Biochemist: The target is a protein kinase domain-containing protein from an unclassified Streptomyces, possibly just one domain of it: MEYVAPERARGTTAPGGDLFSLGVTLYEAVEGVSPFRRDTATETLTAVLFDPPPAMRRAGRLGSLILRLLEKNPEKRPTVTEALSELADQDRTIRRTVRVSASAAAPPDAVRRPEKRS

The starting nanobody, numbered sequentially rather than by an antibody scheme, is: QVQLVESGGGLVQAGGSLRLSCAASGFTTDNAIMWWYRQAPGKEREWVAAINARNGRTWYADSVKGRFTISRDNAKNTVYLQMNSLKPEDTAVYYCNVMILLDYLDYLDYWGQGTQVTVSA

Predicted starting complex, target first:
Amino acid sequence: MEYVAPERARGTTAPGGDLFSLGVTLYEAVEGVSPFRRDTATETLTAVLFDPPPAMRRAGRLGSLILRLLEKNPEKRPTVTEALSELADQDRTIRRTVRVSASAAAPPDAVRRPEKRS
Amino acid sequence: QVQLVESGGGLVQAGGSLRLSCAASGFTTDNAIMWWYRQAPGKEREWVAAINARNGRTWYADSVKGRFTISRDNAKNTVYLQMNSLKPEDTAVYYCNVMILLDYLDYLDYWGQGTQVTVSA
């Protein structure tokens, strides 16, 4: 749930939804906590949809990239090429982790639409 | 069977007010987010306001913040949209939507038939 992009949660497919999931993964890896996990599924979903991620305290120079990956509007997120370029400039370890994670760590089908309206 | 029935639309002059209602039936869970959307002619449907059925938190699109208020009557399972300071660009068909969470990986969503709001200059 907390890895699903806001637009996917509303049933909209947009380019860069996997980048939001990467942003959540990186945020957790850096800060030690989920940016959007809450006590219930409903609260987690509304945090994904509407709550900004908390300010990062441990991210150093990566913080601005991670927060841009977590933009609610997919059009404001960096492209894959831009994200990889920024990671290559800042940290080879993070760049290596991103390449491995992006190829392997797609979340499960997180949201389906109702099949029929009565 | 989930059913949503909107009412309260109509014609109003700019600067006026309308109150939309959405009577919901066929579900009893508060694990739901209730929404108002609108669709103007030739445009994509867009969300306007949302309310968490359990805790009553609300959210608004920037275009309506400060002018529209979503609320819910817990006893009647009814959601309202109070629309104040109406503008011609608010002219649209307004839809009620309920998003019911089955678990953290799945949800069902239901739509009403819509109610027309027309704001004249």

Structural biologist: The structures and binding changes we discuss are all computed, and no measurement confirms them.

Biochemist: Take Leu101→Val/Tyr104→Phe, in the binder's CDR3. Leu101 rests against target Thr42 and Leu45, and Tyr104 against target Met1 and Ala41. What is the predicted net effect on binding?

Structural biologist: A predicted gain, making this the current lead. The binder shifts: Val101 adds target Ala41, while Phe104 meets target Met1, Glu2, Thr44, Leu45 and Val48. A shorter side chain and a ring without its hydroxyl may settle better onto this largely nonpolar helix face, though their contributions can't be separated.

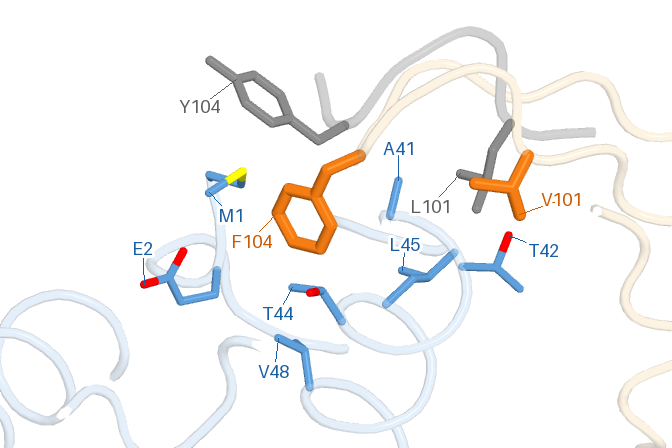
Leu101→Val/Tyr104→Phe, with old side chains gray, new ones orange, and target residues, including Met1, Ala41 and Leu45, blue. Each close-up shows one of several predicted models, with close polar atoms joined by dashes; some don't hold up in repeat predictions, and the text doesn't count them.

Biochemist: Arg57, in CDR2, forms a salt bridge with target Asp51. Is Arg57→Gln predicted to bind more strongly or more weakly than the current lead?

Structural biologist: Neither; it is modelled as about on par, so Arg57 stays. Gln57 finds no lasting partner, and some CDR3 contacts with target Ala9 and Arg10 fade. The bridge seems dispensable, perhaps because water competes for both charges.

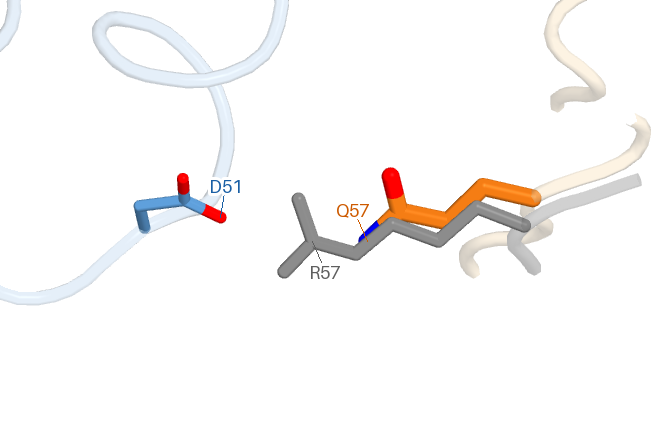
Arg57→Gln beside target Asp51.

Biochemist: Binder Trp59 lies against target Thr46 and Phe50, while Asp103 only grazes target Ala41. Is Trp59→Asp/Asp103→Ile a predicted upgrade?

Structural biologist: No, a large predicted downgrade, with no reliable placement of the binder. Replacing a broad aromatic surface with a charge beside target Phe50 is a plausible cause, but Ile103 could contribute too.

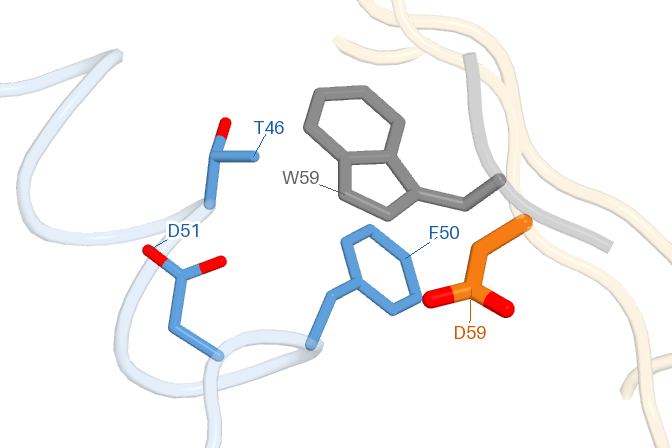
Trp59→Asp with target Thr46, Phe50 and Asp51.

Biochemist: Asn52, in CDR2, hydrogen-bonds to target Glu43. What does Asn52→Ser do to computed binding overall?

Structural biologist: There is essentially no predicted change, and the current lead stands. Ser52 makes no persistent contact, and binder Tyr107 loses its packing against target Ala9. The Asn52 hydrogen bond appears expendable, at least when a small polar residue takes over.

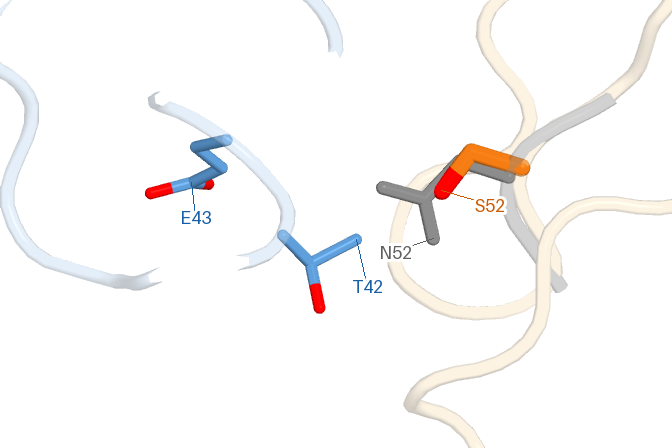
Asn52→Ser near target Thr42 and Glu43.

Biochemist: In CDR3, Leu105 touches target Val4 and Ala9. Should we expect stronger or weaker binding from Leu105→Tyr?

Structural biologist: Stronger, by prediction, and it becomes the current lead. Tyr105 itself only brushes target Met1, but the binder repositions. Its Phe104 trades packing on target Met1 and Glu2 for a backbone-to-backbone hydrogen bond with Met1, while its Ile33 reaches target Leu45 and its Trp47 reaches target Arg10. The benefit is probably indirect.

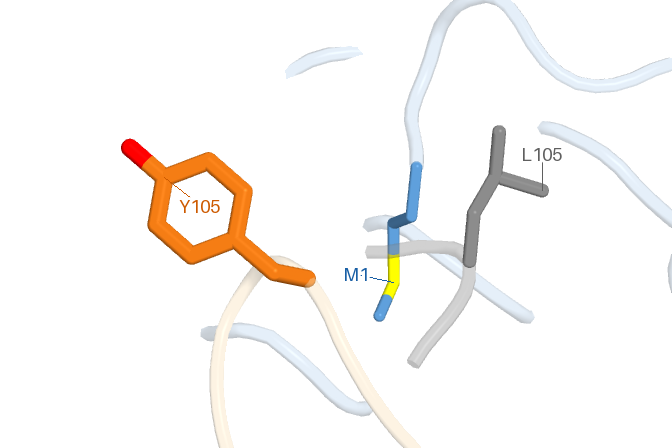
Leu105→Tyr near target Met1, with the old binder superimposed on the new pose.

Biochemist: Consider Asn52→Ile/Asp106→Lys. Asn52 has its hydrogen bond to target Glu43, and Asp106 skims target Met1. Does the modelling call this an upgrade?

Structural biologist: No, predicted binding falls sharply. Ile52 leans on target Thr42 and Thr46, Lys106 holds nothing steadily, and binder residues 104 and 107 lose their hydrogen bonds to the target backbone. Since serine is tolerated at 52, the missing Glu43 bond alone is an unlikely explanation. Isoleucine's bulk or the charge reversal at 106 might disturb the fit.

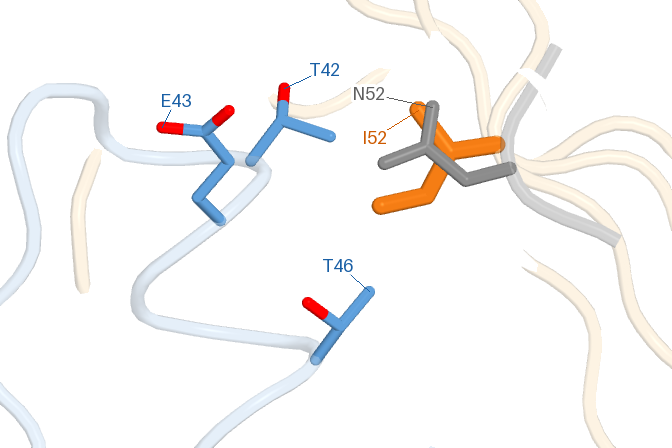
Asn52→Ile with target Thr42, Glu43 and Thr46.

Biochemist: Binder Val101 now contacts target Ala41 and Thr42. Phe104 bonds to the Met1 backbone and sits against target Arg37, Thr40, Ala41 and Thr44. What net effect is predicted for Val101→Asn/Phe104→Gln?

Structural biologist: A large predicted loss. Asn101 keeps valine's partners and adds a hydrogen bond to the Ala41 backbone, but Gln104 hardly reaches Met1 and Ala41. Polar amides are costly to strip of water, and the new bond apparently can't repay the lost nonpolar packing.

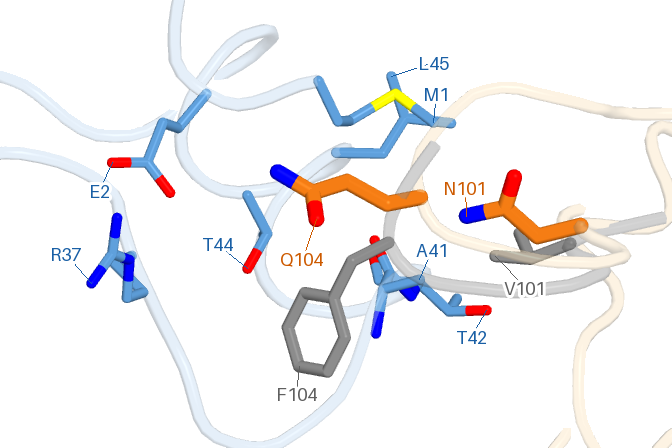
Val101→Asn/Phe104→Gln with target Met1, Arg37, Ala41, Thr42 and Thr44.

Biochemist: Back to binder Asn52, the partner of target Glu43. Is Asn52→Glu modelled as stronger or weaker?

Structural biologist: Weaker, in the prediction. Glu52 touches target Thr42 and hydrogen-bonds to Thr46, but brings its negative charge close to Glu43. Binder Arg54 and Asn55 both lose their hold on that glutamate, so repulsion probably disrupts the whole polar cluster.

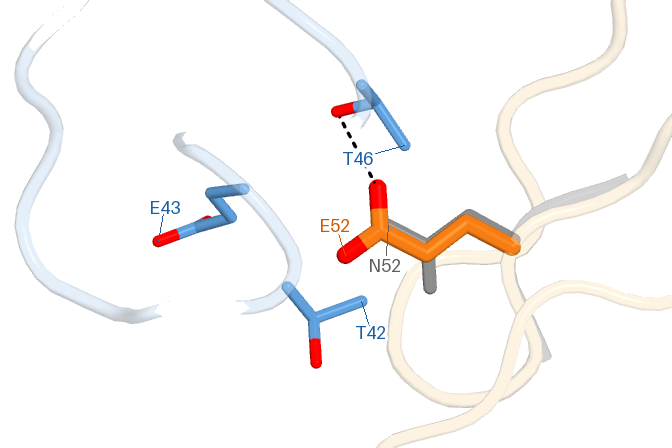
Asn52→Glu with target Thr42, Glu43 and Thr46.

Biochemist: Is Val101→His, at the binder position facing target Ala41 and Thr42, an expected upgrade?

Structural biologist: No, it is a steep predicted downgrade. His101 keeps both contacts and adds target Leu45, yet binder Phe104 loses target Thr44, and binder Tyr107 lets go of target Ala9. The larger, more polar ring seems to displace its CDR3 neighbours.

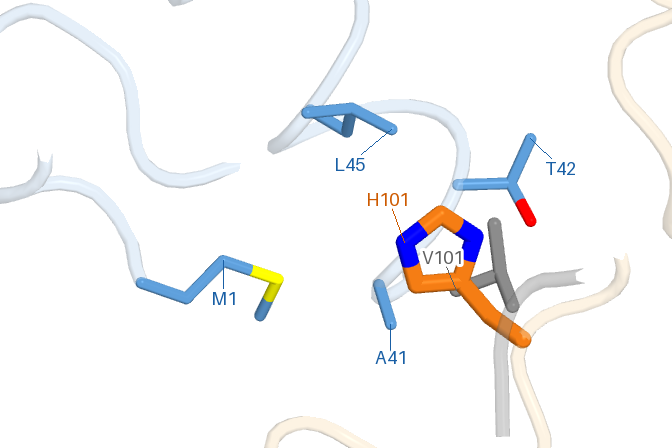
Val101→His with target Ala41, Thr42 and Leu45.

Biochemist: Ile33, in CDR1, sits against target Leu45 and Thr46. How does Ile33→Ser change predicted binding overall?

Structural biologist: It brings a heavy predicted loss, and the complex can no longer be modelled with confidence. This is a lone mutation, so position 33 clearly matters to the prediction. Serine presumably leaves a poorly filled, polar gap where isoleucine covers the helix.

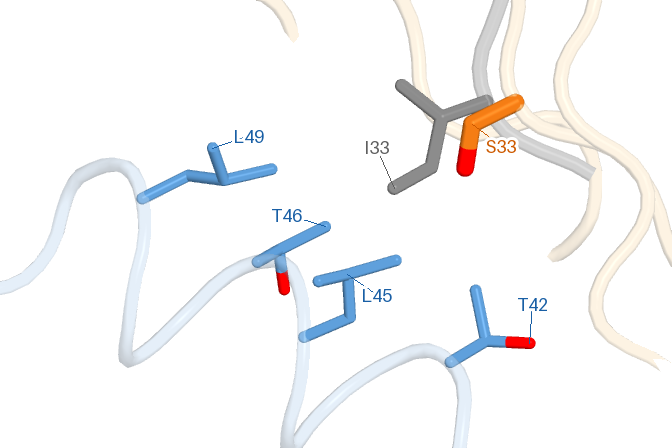
Ile33→Ser with target Thr42, Leu45, Thr46 and Leu49, the variant superimposed on the earlier pose.

Biochemist: Binder Asp106 has only a glancing contact with target Met1. Tyr107 touches target Ala9 and Leu45 and hydrogen-bonds to the Ala9 backbone. Is Asp106→Gly/Tyr107→His predicted to be stronger or weaker?

Structural biologist: Neither; predicted binding is about level, so the current lead is unchanged. Gly106 still skims Met1, and His107 keeps the hydrogen bond and the Leu45 contact, though not the Ala9 packing. Another flat ring can apparently do much of tyrosine's job.

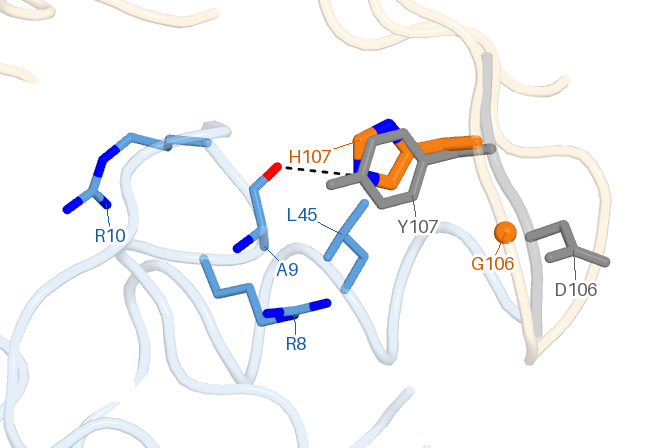
Asp106→Gly/Tyr107→His with target Ala9, Arg10 and Leu45.

Biochemist: Now Tyr107→Phe/Leu108→Pro. Tyr107 has those same ties to target Ala9 and Leu45, and Leu108 has no regular target partner. Is this a predicted upgrade?

Structural biologist: Yes, a predicted upgrade, and both mutations enter the current lead. Phe107 gives up the hydrogen bond but stays against Ala9 and Leu45, and Pro108 remains off the target. Binder Val101 gains Leu45, while Phe104 loses its backbone bond and target Arg37 but settles against target Met1 and Tyr3. Proline may stiffen the loop, or phenylalanine may suit the nonpolar patch; this variant can't distinguish them.

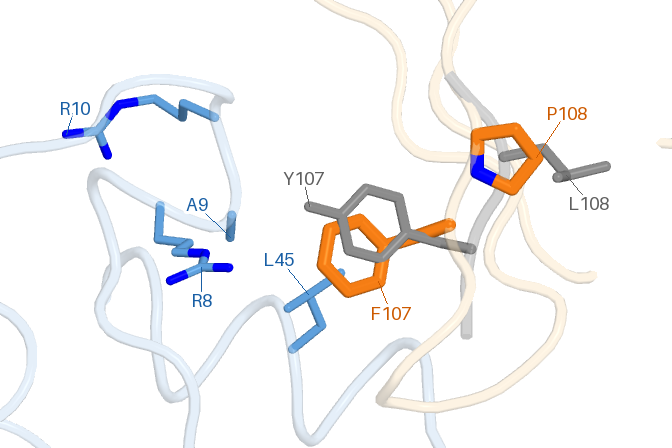
Tyr107→Phe/Leu108→Pro with target Ala9, Arg10 and Leu45.

Biochemist: What is the computed net effect of Asp103→Ser/Phe107→Leu? Asp103 just reaches target Ala41, and Phe107 covers target Ala9 and Leu45.

Structural biologist: A net loss in predicted binding. Ser103 has no stable contact, and Leu107 keeps both partners, so the contacts explain little. Leucine may fill the space less well than a ring, or Asp103 may help shape the loop.

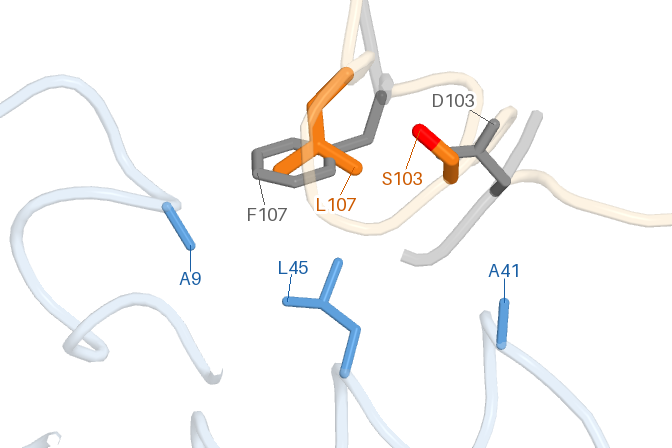
Asp103→Ser/Phe107→Leu with target Ala9, Ala41 and Leu45.

Biochemist: Binder Val101 contacts target Ala41, Thr42 and Leu45, and Phe104 nestles among target Met1, Tyr3, Thr44, Leu45 and Val48. Does Val101→Phe/Phe104→Tyr come out stronger or weaker?

Structural biologist: Much weaker, as modelled. Phe101 keeps the same partners, but Tyr104 leaves Thr44, Leu45 and Val48, lying against Met1 and Ala41 and hydrogen-bonding to target Glu2. Binder Tyr105 loses Glu2, and binder Arg54 loses its salt bridge to target Glu43. Bulk at 101, the hydroxyl at 104, or both may pull the ring from its nonpolar niche.

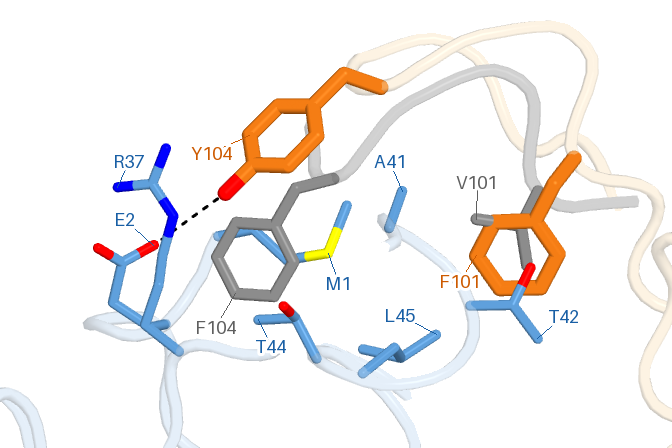
Val101→Phe/Phe104→Tyr with target Met1, Glu2, Ala41, Thr44 and Leu45, the old binder superimposed on the new pose.

Biochemist: Would Phe107→Ile, replacing the ring on target Ala9 and Leu45, be a computed upgrade?

Structural biologist: No, a predicted downgrade. Ile107 retains only Leu45. Binder Val101 also loses Leu45, and Phe104 slips from target Tyr3 and Val48. Hydrophobicity alone seems insufficient; the ring's shape may support the surrounding loop.

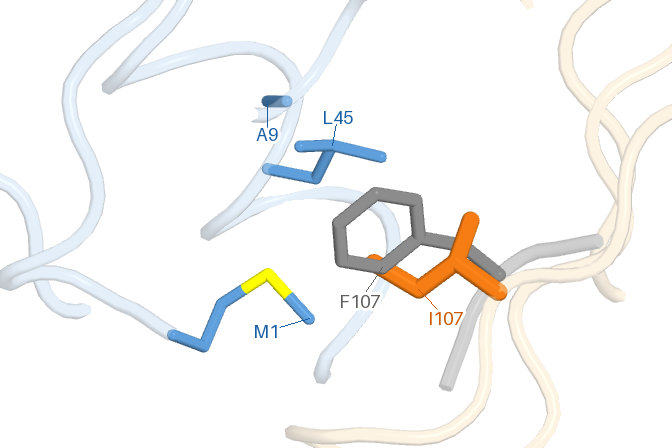
Phe107→Ile with target Met1, Ala9 and Leu45.

Biochemist: And Phe107→Arg, at that same spot against target Ala9 and Leu45? What is the expected net effect?

Structural biologist: Predicted binding drops. Arg107 touches both residues and hydrogen-bonds to the Ala9 backbone, but binder Phe104 loses target Tyr3, and Tyr105 moves from target Glu2 to Met1. A flexible, charged chain probably suits this patch less well than a ring, even with the added bond.

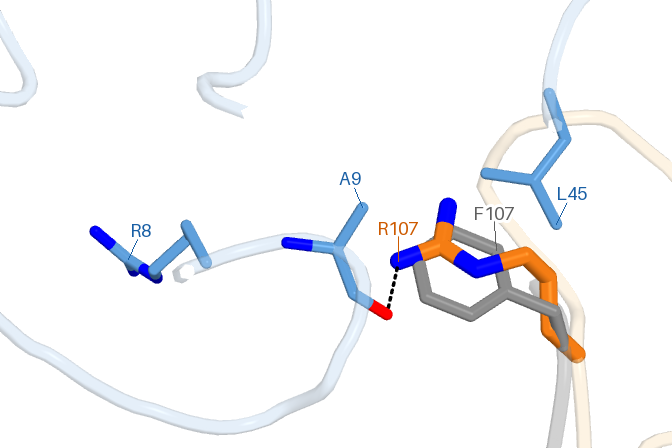
Phe107→Arg with target Arg8, Ala9 and Leu45.

Biochemist: The binder's Ala50, in CDR2, touches the target's Phe50, and binder Asp103 lightly contacts target Ala41. Is Ala50→Ser/Asp103→Glu predicted to bind more strongly or more weakly?

Structural biologist: Far more weakly, by prediction. Ser50 still meets the phenylalanine, and Glu103 has no steady partner. Binder Trp47 loses target Arg10, Ile33 loses target Thr42, and Val101 loses target Leu45. Burying a hydroxyl against the ring could be costly, though Glu103 may share the blame.

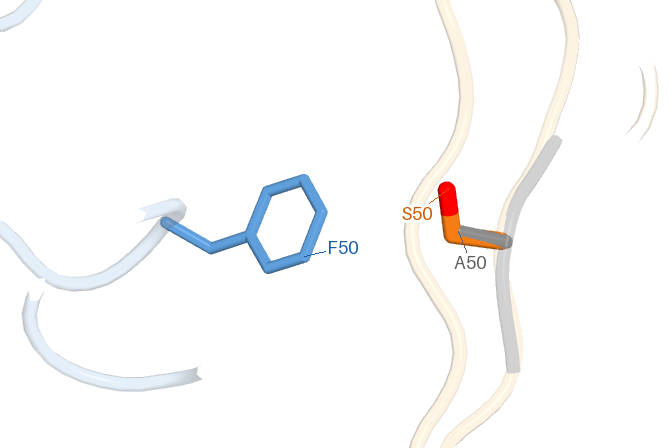
Ala50→Ser beside target Phe50, with the old binder superimposed on the new pose.

Biochemist: Is Ala50→Trp, at that same contact with target Phe50, a modelled upgrade?

Structural biologist: No, it is a severe predicted downgrade, with no dependable binding pose. Binder Trp35, Trp47 and Trp59 already surround target Phe50, so there is probably no room for another large ring.

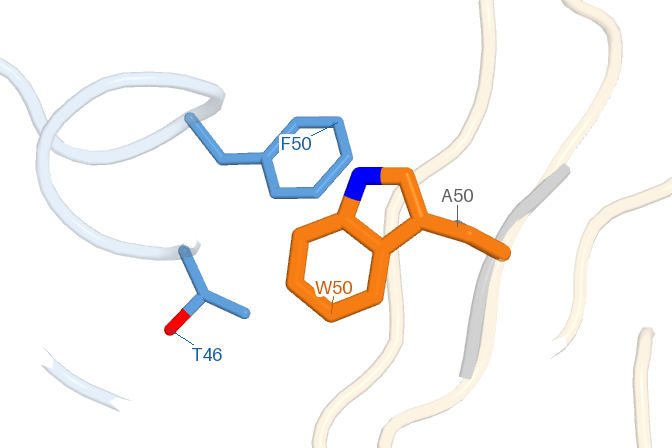
Ala50→Trp with target Thr46 and Phe50, the variant superimposed on the earlier pose.

Biochemist: Which design comes out best overall?

Structural biologist: The one carrying Leu101→Val/Tyr104→Phe/Leu105→Tyr/Tyr107→Phe/Leu108→Pro, all in CDR3. It has a confidently modelled interface and is predicted to bind far better than the starting nanobody. Its sequence is: QVQLVESGGGLVQAGGSLRLSCAASGFTTDNAIMWWYRQAPGKEREWVAAINARNGRTWYADSVKGRFTISRDNAKNTVYLQMNSLKPEDTAVYYCNVMIVLDFYDFPDYWGQGTQVTVSA

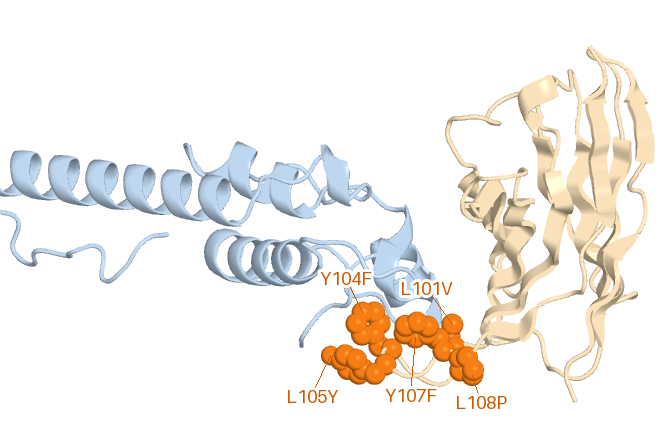
The whole final complex, with the target pale blue, the binder pale orange, and side chains that differ from the start as orange spheres.

Biochemist: So what does this target want from a binder?

Structural biologist: The predictions favor close, mostly nonpolar coverage of the target helix from Ala41 to Phe50. Binder Trp35, Trp47 and Trp59 enclose target Phe50, with a small alanine at binder position 50, while Ile33 supplies nonpolar bulk against the helix. The Trp35 and Trp47 roles rest on contacts alone, since neither is varied.

In CDR3, the predictions favor a compact valine at 101, phenylalanine at 104 and an aromatic ring at 107, all converging on target Leu45. Tyr105, which finally hydrogen-bonds to the backbone of target Glu2, helps too. Pro108 belongs to the favored loop, though its own contribution is unresolved.

Binder Asn52, Arg54 and Asn55 offer target Glu43 hydrogen bonds and a positive charge. Serine is tolerated at 52, as is losing the Arg57 bridge to target Asp51.

The predictions argue against a negative charge near Glu43, serine at 33, bulk at binder positions 50 or 101, and polar replacements in the nonpolar core. Every variant that changes Asp103 also fares worse, though always alongside another mutation. An added hydrogen bond is no guarantee of better predicted binding when the surrounding packing suffers.